# Designing a minibinder against a bacterial pyrophosphokinase

The target is 2-amino-4-hydroxy-6-hydroxymethyldihydropteridine pyrophosphokinase from Gammaproteobacteria.

Target sequence: MPNGSDQVYLVTGSNSGNSQNYLKKAILLIERIKNTKIITTSSIYQSKSYGPIKQRDYLNQAIHIETKLNPFELLDQVLSVEDNLGRVREERWGPRIIDIDIVFYGDEEISTPNLTIPHYDWKNRDFFIACLEEISCPFVEGNGLSLKKVKKLV

Starting binder: MELTEAELRDMQDRFMKFMKRLVWEARQRNGPAAADPDNPFFQAAQRIFDAGMALFERLIREAREREQ

This is the structural model for those sequences.
């Protein structure tokens, strides 16, 4: 398990309440993670929600960080940021206040119940790819998916 | 009943997030015992995770083939 990387990419998402505000607050809290600094962030992108219950559209943003934390230490911090933003459990299948996914951690490949890196579905998520391409993530180099279904907000 | 690829991916995402939180919270509560590779809870969680991944990968592949 490596003790750091400067090629770590997160994607945040929210479709509950004031979603842009939650994404901004997540950035502020991620900046406070020990031994970690933000190198750059993408614009916020909008996509449609999934599933049988109609929900507000998702907003997503990619964040490039450098960290000295190993992947599981980083997971602890990221989940703590989610908790600090007051995760609301109104419905199990309902809207999500904030999700922070570790999509890439350098060249690491991890497949455990609490951590899957690269993210298990990144190749199928236009909004992940759109956000990550904007900040020049090396792992998503034009993988052939159409990006026409996502809308850049800011 | 034939679920669409989009519906299956949403269900897979909810499964993955449930497993992530379940295991993470268990590790927070159990401290050093959570690091034991022989811990029955985490061994069971790993088996459930592996089975769920295989199931969703298969169902999604089949849904994609139906939609060709």
């Amino acid at each position: 398990m490596p003790n750091g990387s400067d090629q770590v990419y997160l994607v945040t998402g929210s479709n509950s309440g004031n979603s842009q505000n939650y994404l901004k607050k997540a950035i502020l809290l991620i900046e406070r993670i020990k031994n970690t600094k933000i190198i750059t962030t993408s614009s916020i992108y909008q996509s449609k929600s999934y599933g049988p219950i109609k929900q507000r559209d998702y907003l997503n943003q990619a964040i490039h960080i450098e960290t000295k934390l190993n992947p599981f230490e980083l997971l602890d911090q990221v989940l703590s940021v989610e908790d600090n933003l007051g995760r609301v459990r109104e419905e199990r299948w309902g809207p999500r206040i904030i999700d922070i996914d570790i999509v890439f951690y350098g060249d690491e490949e991890i497949s455990t119940p609490n951590l899957t890196i690269p993210h298990y579905d990144w190749k199928n998520r236009d909004f992940f790819i759109a956000c990550l391409e904007e900040i020049s993530c090396p792992f998503v180099e034009g993988n052939g998916l159409s990006l026409k279904k996502v809308k850049k907000l800011v | 009943m034939e679920l669409t690829e989009a519906e299956l991916r949403d269900m897979q995402d909810r499964f993955m997030k449930f497993m992530k939180r379940l295991v993470w919270e268990a590790r927070q509560r159990n401290g050093p015992a959570a690091a034991d590779p022989d811990n029955p809870f985490f061994q069971a969680a790993q088996r459930i995770f592996d089975a769920g991944m295989a199931l969703f990968e298969r169902l999604i592949r089949e849904a994609r083939e139906r939609e060709q």

All structures and effects on binding here are computed predictions, not measurements.

## Round 1: R9M/R14Q/R21V/E25H

Q: On the binder's first helix, R9 forms a salt bridge with target D121, R14 rests against target W93 and R96, and R21 pairs with target E82 and D83. E25 has no regular partner. What does R9M/R14Q/R21V/E25H do?

A: Predicted affinity falls sharply, so the starting design stays. M9 only grazes the target, and the other new residues make no lasting contact. Losing arginines that face acidic residues is the likely cost, though no single mutation can be blamed.

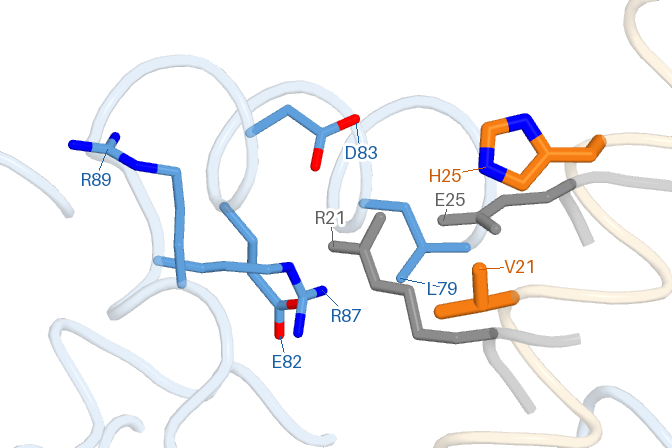
R21V and E25H near target L79, E82, D83 and R87, with old side chains gray, new ones orange and target residues blue. The close-ups each come from a single predicted structure, whose polar contacts are dashed; the text counts only contacts that most of the models share.

## Round 2: F49Y

Q: F49, on the binder's second helix, lies against target T112 and P113. What happens when F49Y adds a hydroxyl?

A: The mutation is expected to help and is carried forward. Y49 keeps that packing and hydrogen-bonds to target S111 and T116. Tyrosine probably suits a patch where hydroxyl-bearing residues flank a proline.

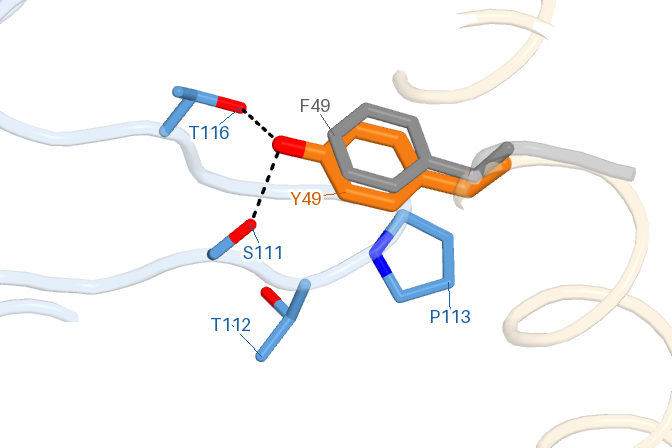
F49Y with target S111, T112, P113 and T116.

## Round 3: L3P/M19L/W24Y/A33S

Q: Binder M19 touches target P113, and W24 touches target L79 and D83. The binder's loop residues L3 and A33 have no lasting target contact. How does L3P/M19L/W24Y/A33S fare?

A: It brings a predicted gain and becomes the best design so far. Y24 lies against target D76 and L79, L19 only brushes P113, and binder K17 regains a salt bridge to target D101 that was lost in round 2. A smaller, more polar ring may fit this partly acidic surface better, but its contribution is not isolated.

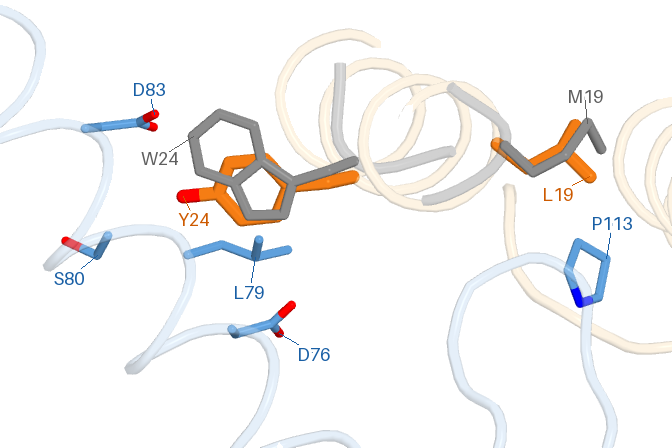
W24Y and M19L with target D76, L79, D83 and P113.

## Round 4: E65K

Q: E65, late in the binder's second helix, has no regular target partner. Does reversing its charge with E65K matter?

A: Predicted affinity holds level, and E65 stays. The lysine finds no partner either, which probably explains the indifference.

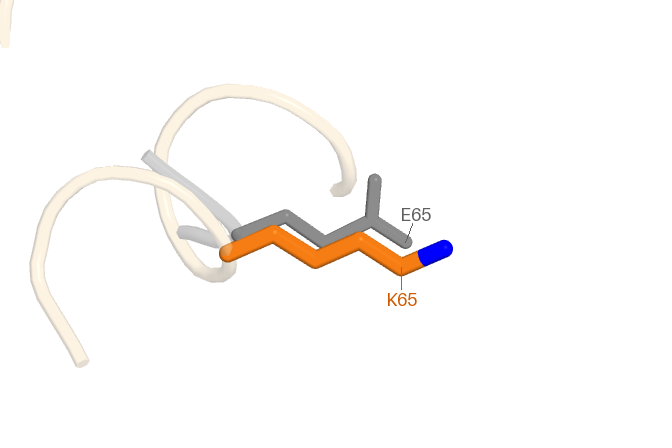
E65K, with no target residue near enough to draw.

## Round 5: K20D

Q: K20, on the binder's first helix, nestles against target L75, L79 and N114. What about reversing this charge with K20D?

A: The predicted loss is large, and K20 stays. The binder can no longer be placed reliably on the target. Aspartate lacks lysine's long hydrocarbon stem, and nearby target E82 and D101 may repel it.

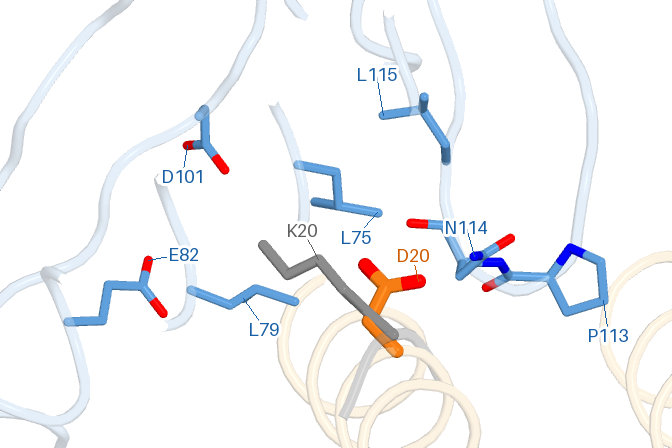
K20D laid onto the earlier design's pose, with target L75, L79, E82, D101 and N114.

## Round 6: L19K/R64Q

Q: Binder L19 skims target P113, while R64 on the second helix hydrogen-bonds to target N124. What follows from L19K/R64Q?

A: The pair is expected to hurt badly and is dropped. K19 still skims P113, but Q64 loses its partner, and binder K20, R21 and Q46 also lose contacts. The missing hydrogen bond, the new charge beside a proline, or both could be responsible.

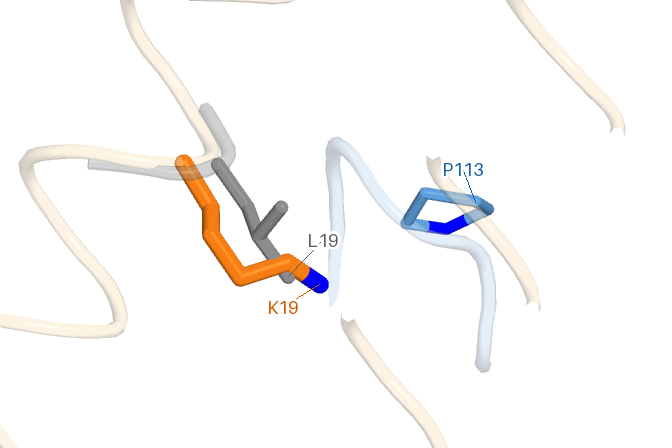
L19K beside target P113.

## Round 7: E7W/F42V

Q: Binder E7 grazes target G51 and P52, and F42 on the second helix rests on target P113. Where does E7W/F42V lead?

A: Predicted affinity falls, so neither is kept. W7 settles against target P52 and I53, while V42 hardly reaches P113. The new packing apparently fails to make up for the lost ring.

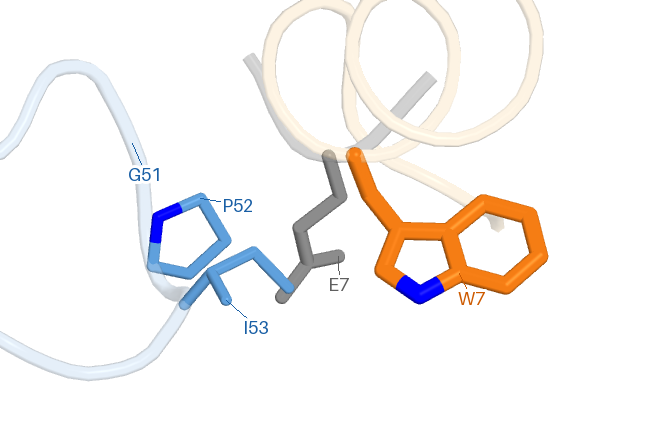
E7W with target G51, P52 and I53.

## Round 8: M53L

Q: M53, on the binder's second helix, has only marginal contact with target Y120. What does M53L change?

A: Predicted binding is about the same, and M53 stays. The shorter leucine loses a contact that probably contributes little.

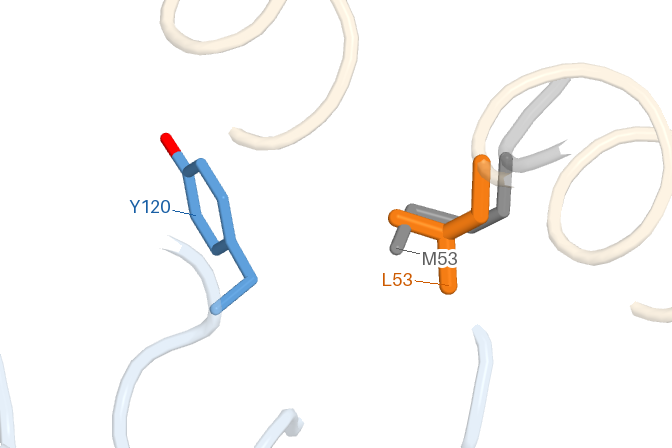
M53L near target Y120.

## Round 9: F42I

Q: The ring of binder F42 sits against target P113. What does F42I do on its own?

A: It gives a predicted loss and is set aside. Like valine, isoleucine only brushes the proline. Hydrophobicity alone seems insufficient here, perhaps because a flat aromatic face reaches and covers proline better.

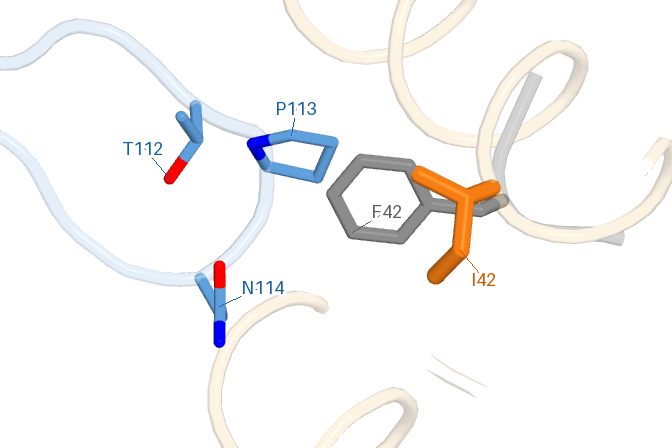
F42I with target T112, P113 and N114.

## Round 10: A6M/D13Q/M16W/K20L

Q: Along the binder's first helix, A6 touches target Y50, D13 bonds to target Y120 and R125, M16 leans on Y120, and K20 meets target L75, L79 and N114. What comes of A6M/D13Q/M16W/K20L?

A: Predicted affinity drops steeply, and the set is discarded. Yet M6 and L20 keep the old packing, Q13 hydrogen-bonds to target D101, H119 and Y120, and W16 spreads over target T116, H119 and Y120. Removing the charges at binder positions 13 and 20 may outweigh these additions, but the contacts leave the cause open.

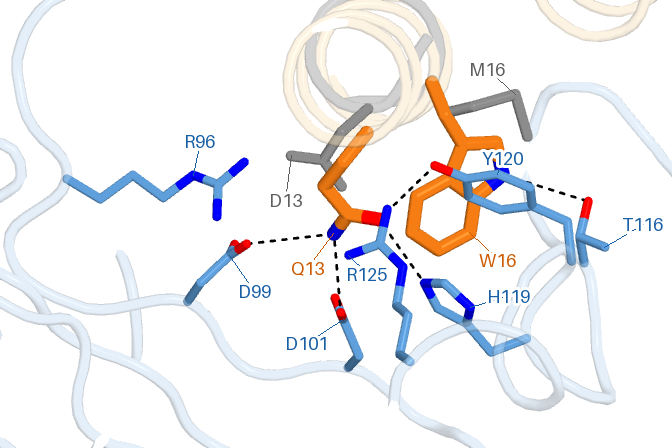
D13Q and M16W with target D101, T116, H119, Y120 and R125.

## Round 11: M53K

Q: Binder M53 lies just within reach of target Y120. What if M53K puts a charge there?

A: Predicted affinity hardly moves, and the mutation is not kept. Like leucine, lysine makes no lasting contact, suggesting a tolerant position.

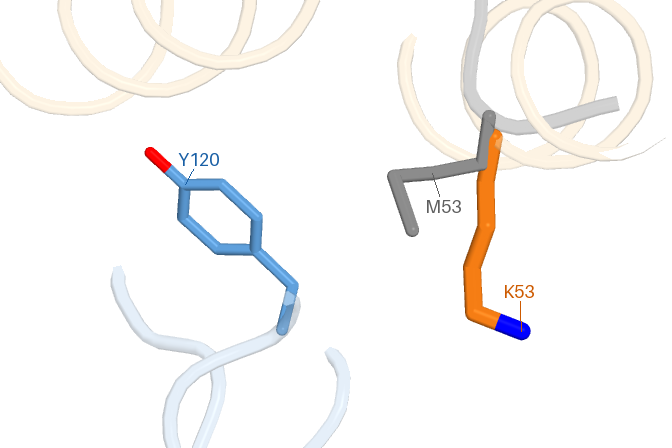
M53K near target Y120.

## Round 12: A6R

Q: Binder A6 sits against target Y50. How does the much longer side chain of A6R fare?

A: It is expected to be neutral, so A6 remains. Arginine rests on the same tyrosine, and its charge finds no partner.

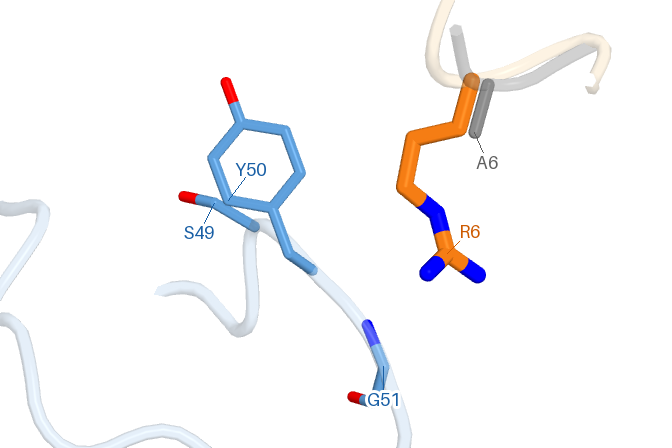
A6R with target S49, Y50 and G51.

## Round 13: K17R/A34M

Q: Binder K17 touches target D99 and forms a salt bridge with target D101. A34, in the binder's loop, has no regular partner. What does K17R/A34M do?

A: Predicted affinity rises, making this the best design so far. R17 forms salt bridges with both D99 and D101, though it remains near the positive target R125. Its broad guanidinium group is the likelier cause, since M34 makes no lasting contact, but neither mutation is tested alone.

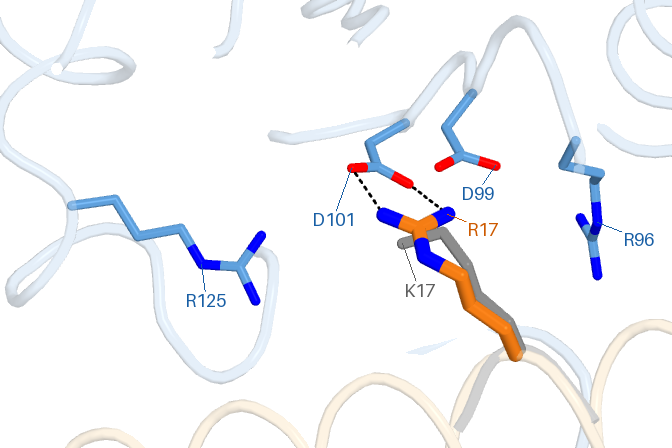
K17R with target R96, D99, D101 and R125.

## Round 14: Q12F

Q: Binder Q12 lies against target Y120. What happens when Q12F offers that tyrosine another ring?

A: Predicted binding is essentially unchanged, and Q12 stays. F12 only grazes Y120 while binder F56 comes into contact with it, possibly an even trade.

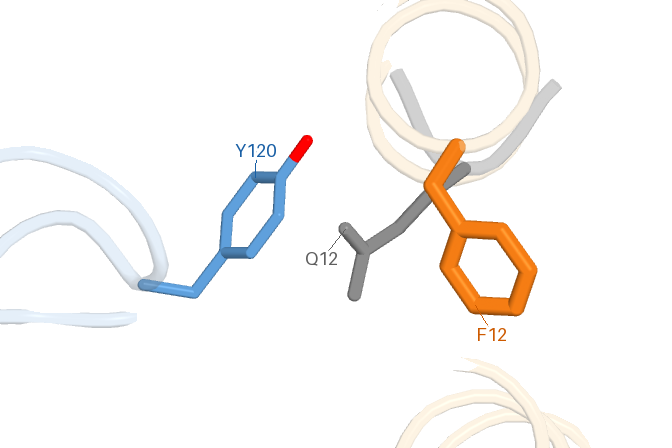
Q12F beside target Y120.

## Round 15: Q12E/D13E/A45V/Q46R

Q: Binder Q12 and D13 meet target Y120, with D13 also pairing with target R125. Binder A45 and Q46 touch target P113, and Q46 bonds to the backbone of target S111. How does Q12E/D13E/A45V/Q46R turn out?

A: It is expected to hurt and is left behind. V45 and R46 preserve the old contacts. E13 keeps R125 but loses the hydrogen bond to Y120 and sits near target D99, while E12 lies near target D121. Repulsion between acids plausibly contributes.

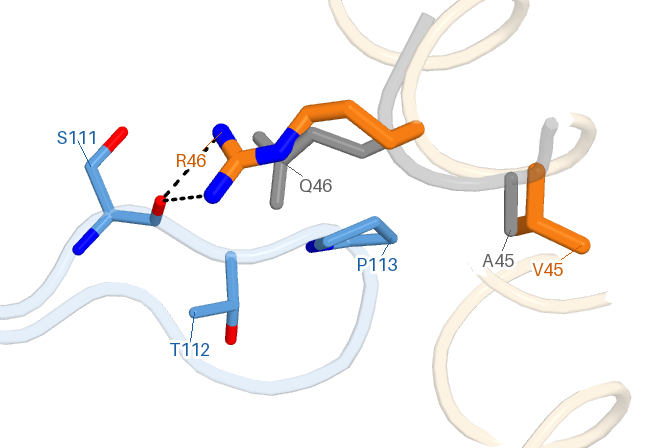
Q46R and A45V with target S111, T112 and P113.

## Round 16: R9N/R17A/L19Y/Q46L

Q: Binder R9 pairs with target D121, and R17 with target D99 and D101. Binder L19 skims target P113, and Q46 bonds to target S111. What is the effect of R9N/R17A/L19Y/Q46L?

A: A large predicted loss rules the set out. No dependable bound arrangement emerges, so new contacts cannot be read. Stripping away the arginines' salt bridges is a reasonable suspect.

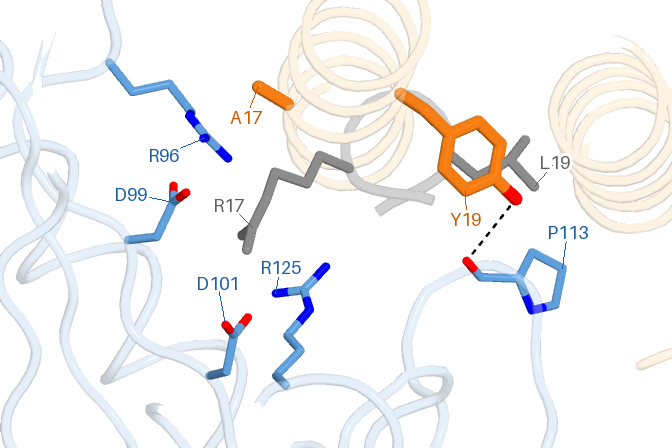
R17A and L19Y with target D99, D101 and P113.

## Round 17: R9K/F42Q

Q: Binder R9 engages target D121 and N124, while F42 covers target T112 and P113. What does R9K/F42Q bring?

A: Predicted affinity falls a long way, and neither is retained. K9 keeps the charge but loses the salt bridge. Q42 still touches P113 and hydrogen-bonds to target N114. Arginine's reach and phenylalanine's ring may both matter.

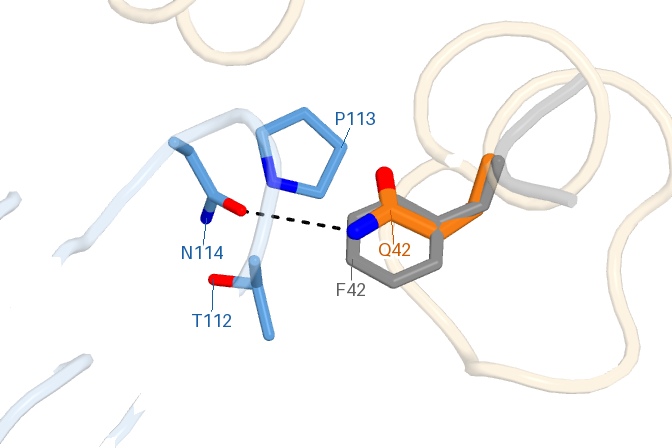
F42Q with target T112, P113 and N114.

## Round 18: R27M

Q: R27, late in the binder's first helix, forms a salt bridge with target D76. What happens with R27M?

A: There is no clear predicted change, and R27 stays. Methionine merely brushes D76, so this salt bridge appears dispensable.

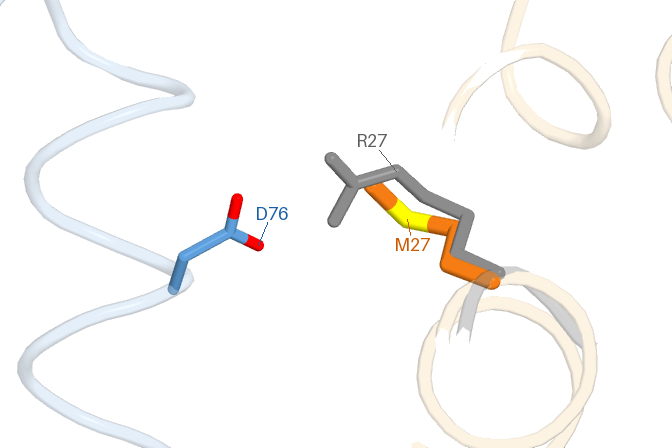
R27M beside target D76.

## The resulting design

The best design overall comes from round 13 and carries L3P/M19L/W24Y/A33S together with F49Y and K17R/A34M. Its modelled interface is confident, and its predicted gain over the start is large.

Final binder: MEPTEAELRDMQDRFMRFLKRLVYEARQRNGPSMADPDNPFFQAAQRIYDAGMALFERLIREAREREQ

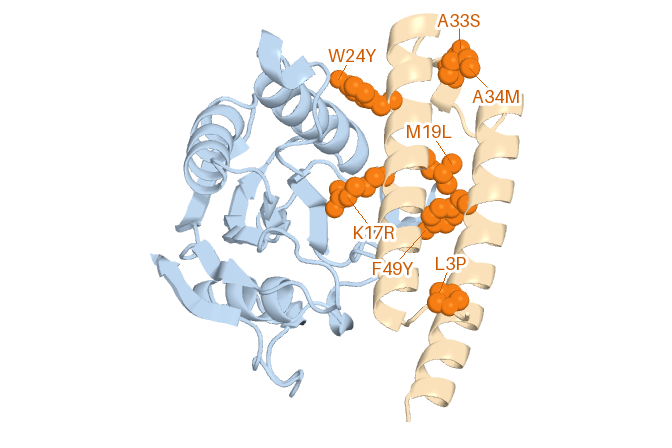
The final complex, with the target pale blue, the binder pale orange and side chains that differ from the start as orange spheres.

## What this target wants

On the binder's first helix, the predictions favor long, positive side chains facing target acids: R9 at D121, R17 at D99 and D101, K20 at D101 and against L75 and L79, and R21 at E82 and D83. Binder D13 and M16 meet target Y120, and binder Y24 covers target D76 and L79. Apart from K20, the evidence for these comes from combined mutations.

On the second helix, the predictions favor aromatic rings around target P113: phenylalanine at binder position 42, and tyrosine at 49, whose hydroxyl reaches target T116. Binder Q46 and R64 add hydrogen bonds to target S111 and N124, respectively.

The predictions argue against aspartate at binder position 20 and smaller aliphatic residues at 42, and less directly against replacing R9, D13 or R21, or removing the charge at 17. Binder positions 6, 12, 27, 53 and 65 tolerate the single mutations tried, without a predicted gain.